Client: My target is the DUF6299 domain-containing protein from Streptomyces.

Target sequence: MRVRLALAAGILLASAVTPFAHAEGTDDLSVDGYGILGADGTVTLSGSYRCLDDSDGPVFVGSTLVQGARSAGIGGTRAVCDGHLHEWINTSVVKEPAYRPGAARVQATLVQLTAGRTGLPTPDFLAVAESAVELR

Starting binder: MKLRMDYETDDKDYKIRIYENPDGSYLMVLFRRVGGKFEELFSHPVPKNSEDSDFIKKIIENYEKLQ

Predicted complex (target, then binder):
Amino acid sequence: MRVRLALAAGILLASAVTPFAHAEGTDDLSVDGYGILGADGTVTLSGSYRCLDDSDGPVFVGSTLVQGARSAGIGGTRAVCDGHLHEWINTSVVKEPAYRPGAARVQATLVQLTAGRTGLPTPDFLAVAESAVELR
Amino acid sequence: MKLRMDYETDDKDYKIRIYENPDGSYLMVLFRRVGGKFEELFSHPVPKNSEDSDFIKKIIENYEKLQ
């Protein structure tokens, strides 16, 4: 089970159920177990996310596809942070070296860019997820 | 397109690049430092005249003041 939970203080130890796993106000990020690999080197990755609040700056879903020694950032999705579950879909063309069908890993991030007091952008990682995927 | 920002975070772990396209839209790219090199985490096109465009213009303004 590859569930990444953003744990808040106060998890009840007496139960096998964490109440925060059911709250819509909890940031969440998941990766689908497959990716799409086109003949032209197009890579499409997907999954789901939830975030509550983007008032401090825009929130994005980033993804990295790893296969052997190959690692590349794949697209990005501007997140809608309204507390509801949404899908993310990231696409990039990667030609050299190309990915191959078969086993790979995805590392995904839900990241907010804030300007803060300095006015310069700072990434704040709201959630991270890592999953094995099958490139088809 | 024209590079408007190439900002390395104070902890040196991340870089944000912002490019401006001729049509007034932007491309924003976040990098993470891995093994001494920056690798792209994501890129995101930002449409002209959007709320994200206003955020992008603001951070470019602040960045350019410090250069």

Consultant: All structures and binding outcomes discussed here are computed predictions, not measurements.

Client: For the first trial, does I16→F/E39→L/D52→Q in the binder weaken the interaction?

Consultant: Yes, it weakens the predicted interaction, so the starting design remains the running best. F16 reaches beyond target P121 to L113 and P123, and L39 makes no lasting contact. Q52 gives up the salt bridge to target R78, a plausible cost, though the mutations aren't tested separately.

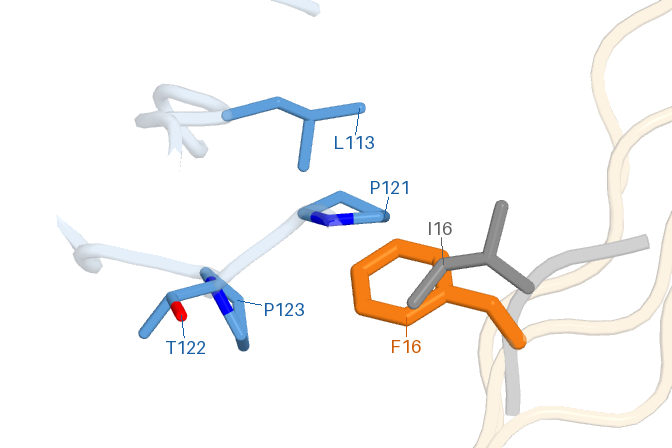
I16→F near target L113, P121 and P123, with the old side chain gray, the new one orange and target residues blue. Each close-up shows one of several predicted models, with close polar atoms joined by dashes; the description keeps to bonds found in a majority of the models.

Client: Y7→W/I16→W/M28→I would impair recognition of the target. True?

Consultant: Not true; predicted recognition stays about steady, and the mutations aren't kept. W7 adds a hydrogen bond to the backbone of target P121, and W16 gains L113 and P123. Residue 28 keeps target F60 but loses L113. Extra contacts don't necessarily make a better design.

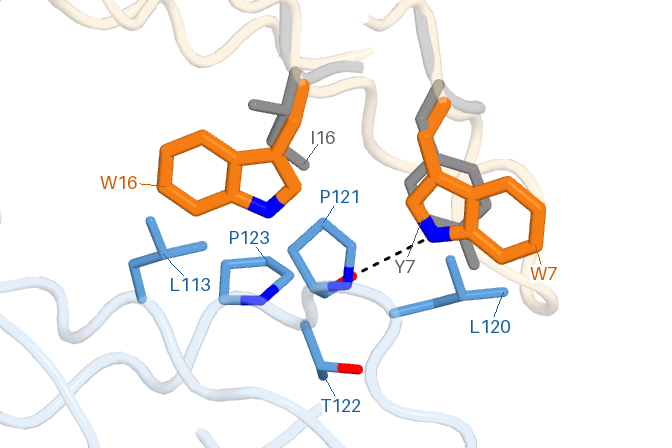
I16→W and Y7→W beside target L113, L120, P121 and P123.

Client: So if I introduce F42→A/S43→A, does binding go down?

Consultant: Yes, predicted binding drops. The binder's F42 ring lies against target F60, G62 and V111, whereas alanine reaches only G62. Residue 43 keeps its backbone hydrogen bond with target G76 but loses the one with G75. Both hydrophobic burial and backbone pairing probably suffer.

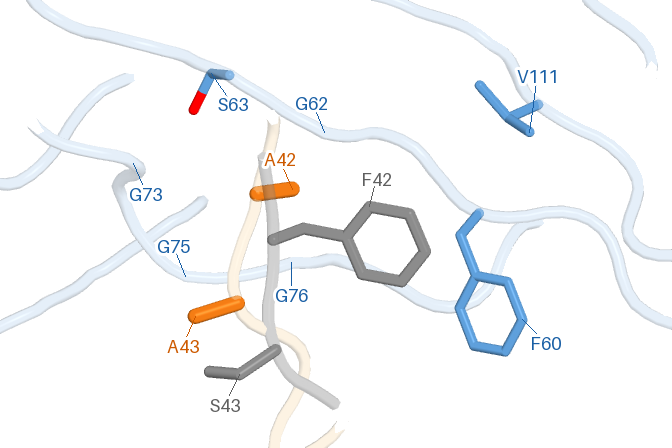
F42→A and S43→A with target F60, G62, G75, G76 and V111.

Client: Does R32→A/F42→P/H44→N weaken the interaction?

Consultant: Yes, the modelled interaction is far weaker, and the binder shifts. P42 abandons target F60 and V111, N44 loses histidine's packing against F60 and R78, and A32 loses only glancing contacts. Proline lacks a backbone NH and suits strands poorly, so it may distort the binder's fourth strand, which runs along the target.

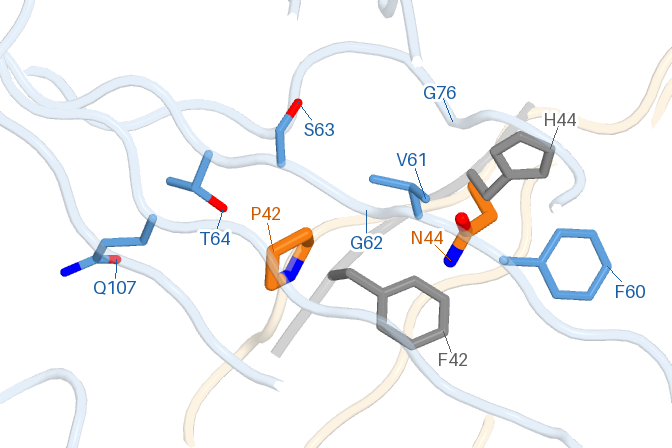
F42→P and H44→N near target F60, G62 and S63, with the old binder overlaid on the new pose.

Client: R32→E/L41→F/H44→E would impair recognition. True?

Consultant: True, recognition is predicted to suffer. E32 has no stable contact, and F41 meets target F125 as leucine did. E44 leaves target F60 and R78 for G76. Although glutamate could in principle pair with arginine, this site seems to prefer a ring.

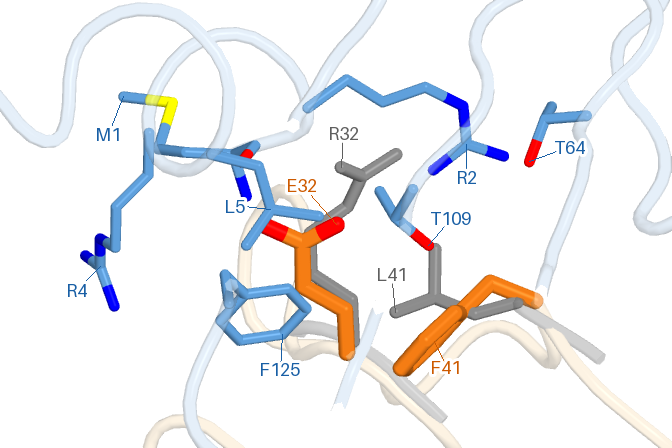
L41→F and R32→E with target T64, T109 and F125.

Client: If I introduce I16→Y/S43→E, does binding go down?

Consultant: Yes, computed binding drops sharply. Y16 gains target L113 and P123, but E43 loses the backbone bond with G75. Binder Y7 and L30 also come away from target P121 and V111, respectively. Bulk at 16 alone is an unlikely explanation, since the tryptophan variant holds steady.

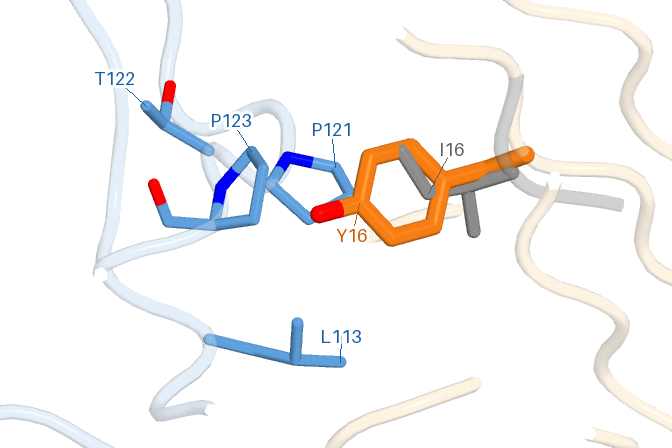
I16→Y beside target L113, P121 and P123.

Client: Does M28→T/R32→Y/N62→H weaken the interaction?

Consultant: No, the predicted interaction tightens, and this becomes the running best. On the binder's helix, H62 hydrogen-bonds to the backbone of target T118 instead of G119 and adds contact with L120. The smaller T28 only grazes target L113, and Y32 has no regular partner. Binder F42 now reaches target L113, perhaps using room the methionine vacates, and binder H44 bonds to the backbone of target R78. No single mutation can take the credit.

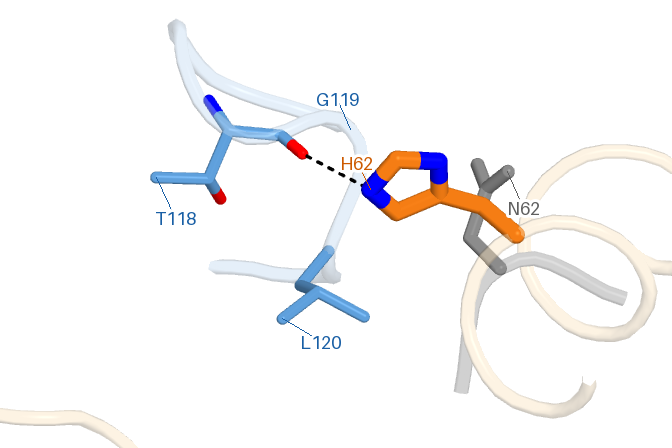
N62→H with target T118, G119 and L120.

Client: On that new design, D52→E/F55→S/H62→Y would impair recognition. True?

Consultant: True, predicted recognition is severely impaired. No reliable bound arrangement emerges, so the new contacts are unknown. In the running best, F55 covers target G57, P58 and L113 through A115, which little serine could hardly do. Disturbing binder D52's salt bridge or H62's hydrogen bond may also matter.

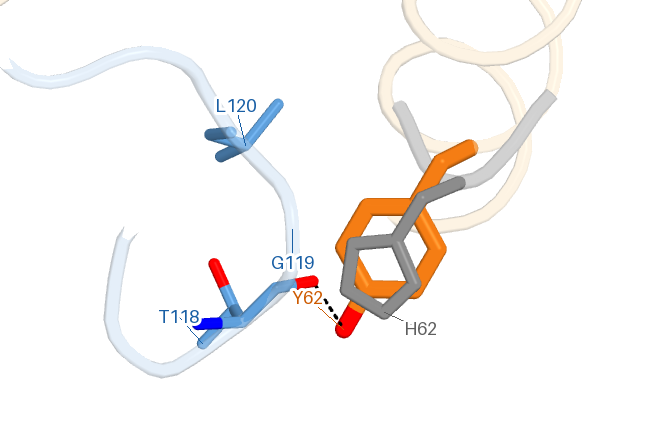
H62→Y near target T118, G119 and L120.

Client: So if I introduce E39→L/H62→N, does binding go down?

Consultant: No, predicted binding goes up, and both mutations carry forward. N62 regains its hydrogen bond to the backbone of target G119, and binder V34 picks up target L7. Residue 39 has no consistent contact before or after, so the cause is unclear. The result does caution against crediting histidine for the earlier gain.

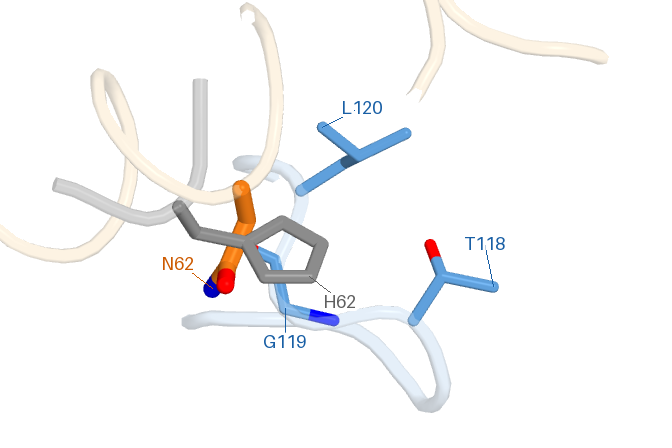
H62→N beside target T118, G119 and L120.

Client: Does L41→I/H44→Y/Y63→W weaken the interaction?

Consultant: No, the modelled interaction tightens, making this the running best. I41, a branched residue well suited to strands, retains target F125 and the backbone pairing with S63. Y44 rests against target F60, T77 and R78, though histidine's hydrogen bond is gone. W63 settles onto target L120, which tyrosine only brushed. Better hydrophobic burial may contribute, but the effects can't be separated.

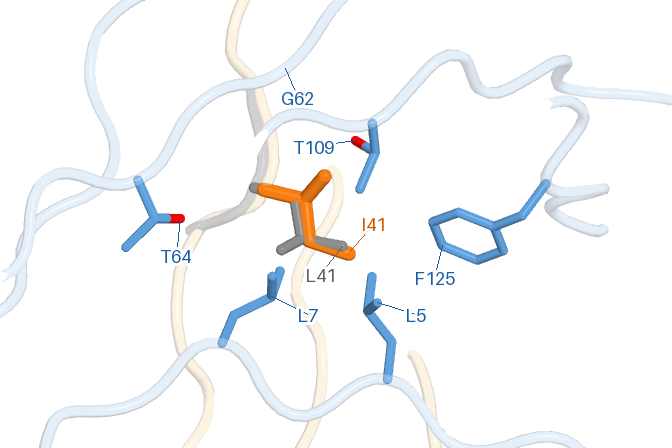
L41→I with target T64, T109 and F125.

Client: T28→R/E40→D would impair recognition. True?

Consultant: True, recognition is expected to be much poorer. R28 reaches target F60 and L113, while D40 meets A72 and bonds to the backbone of G73. But the binder shifts: its M5 and Y7 leave target P121, and its F42 leaves target L113. A long, charged side chain may be intruding on a hydrophobic patch.

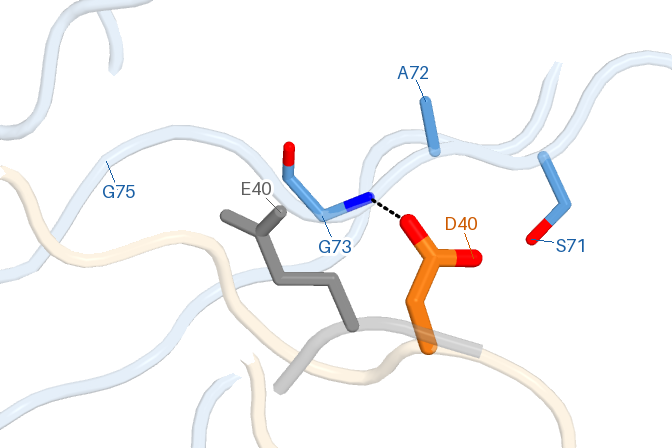
E40→D near target S71, A72, G73 and G75.

Client: If I introduce Y44→F/F55→Y, does binding go down?

Consultant: Yes, predicted binding falls steeply. Without its hydroxyl, residue 44 keeps target F60 but loses T77 and R78. Y55 hydrogen-bonds to the backbone of target L113, but its packing shrinks to P58. The binder moves, and its I41 loses target S63 and F125. Even swaps between similar rings can apparently unsettle the fit.

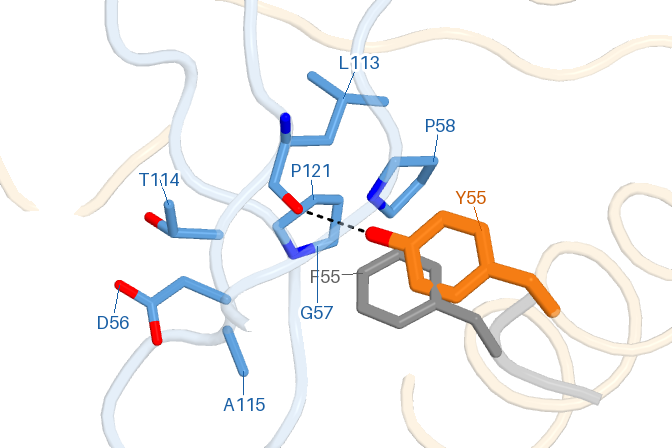
F55→Y with target G57, P58, L113 and T114.

Client: Does I41→F/L66→E weaken the interaction?

Consultant: Yes, the computed interaction weakens greatly. F41 still touches target F125, but the backbone bonds from binder 41 to target S63 and binder 43 to target G75 disappear. E66 only skims target L120, where leucine sat snugly. The ring may disturb strand pairing, and a charge probably suits that greasy loop residue poorly.

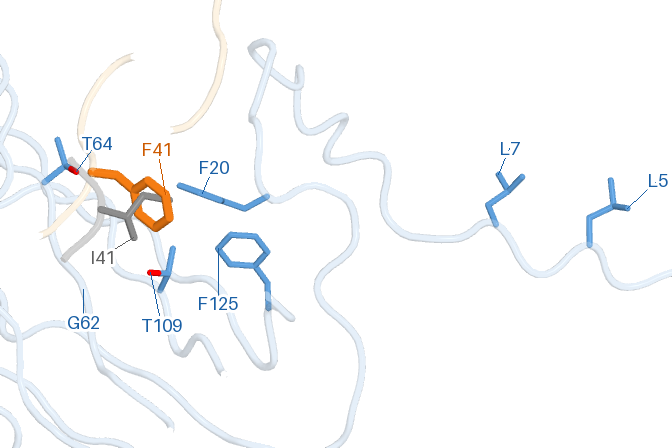
I41→F beside target T64, T109 and F125.

Client: T9→Y/L39→F/E40→L would impair recognition. True?

Consultant: True, and the predicted loss is large. Y9 gains hydrogen bonds to target P121 and T122 and leans on P123. L40 meets target G73, while F39 stays peripheral. These contacts don't explain the decline.

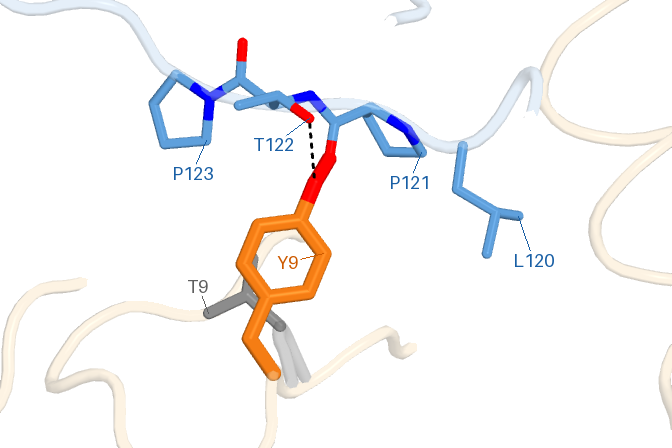
T9→Y near target P121, T122 and P123.

Client: So if I introduce F42→G/I59→M, does binding go down?

Consultant: Yes, it drops in the prediction. M59 extends from target P121 to A115, G119 and L120, but G42 has no side chain to cover F60, V111 and L113. As with alanine and proline, losing this ring is the likely cost.

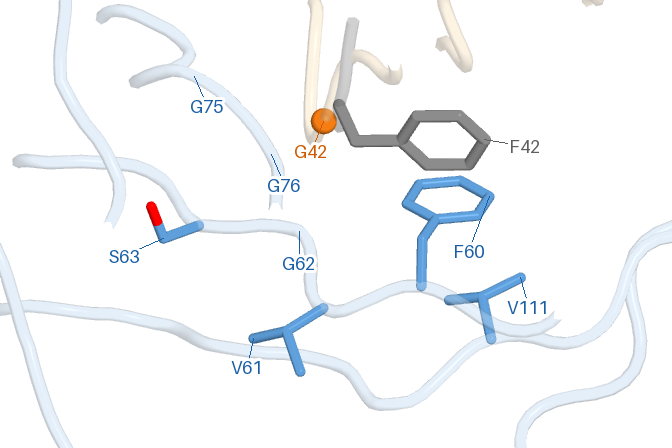
F42→G with target F60, G62 and V111.

Client: Does D11→E/Y44→F/W63→Y weaken the interaction?

Consultant: Yes, the predicted interaction is much weaker. E11 gains a salt bridge to target R2, but F44 loses T77 and R78, and Y63 scarcely reaches L120. Binder I41 again parts from target S63 and F125. Both F44 variants share that pattern, suggesting the tyrosine hydroxyl matters, though neither isolates it.

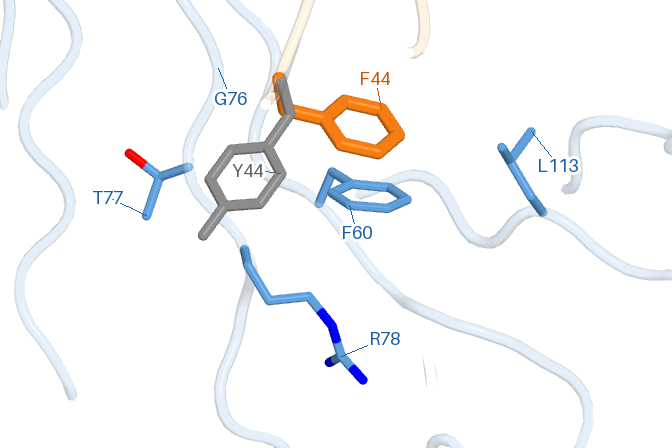
Y44→F beside target F60, T77 and R78.

Client: Which design is best overall?

Consultant: The one carrying M28→T/R32→Y/E39→L/L41→I/H44→Y/Y63→W. It is predicted to bind far better than the start, with a confidently modelled interface.

Final binder: MKLRMDYETDDKDYKIRIYENPDGSYLTVLFYRVGGKFLEIFSYPVPKNSEDSDFIKKIIENWEKLQ

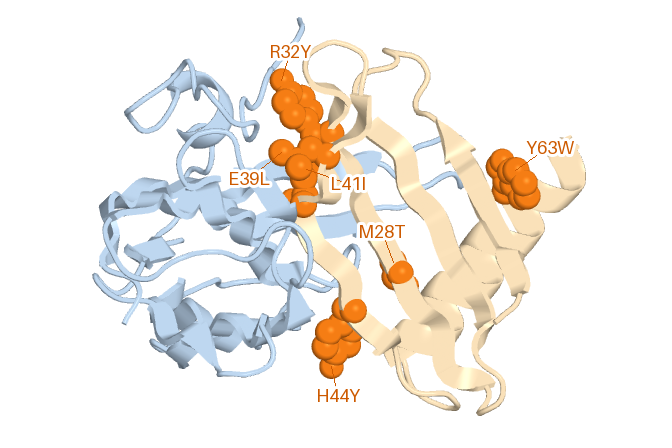
The whole final complex, with the target pale blue, the binder pale orange and side chains that differ from the start as orange spheres.

Client: What does this target want from a binder?

Consultant: The predictions favor a strand whose backbone pairs with the target, binder 41 with target S63 and binder 43 with G75 and G76. Along it they favor isoleucine at 41 against target F125, phenylalanine at 42 over F60, V111 and L113, and tyrosine at 44 against F60, T77 and R78.

On the binder's helix, they favor aspartate at 52 opposite target R78, phenylalanine at 55 against P58 and L113, and asparagine at 62 for the backbone of G119. The target's L120 and P121 call for hydrophobic cover, supplied by binder M5, Y7, I16, I59, W63 and L66.

Because the mutations come in groups, these preferences are inferences. So are the things to avoid: losing the ring at binder 42, 44 or 55, adding charge at 28 or 66, and placing phenylalanine at 41 or 44 or tyrosine at 55. The predictions favor preserving the strand pairing and hydrophobic center over adding contacts at the rim.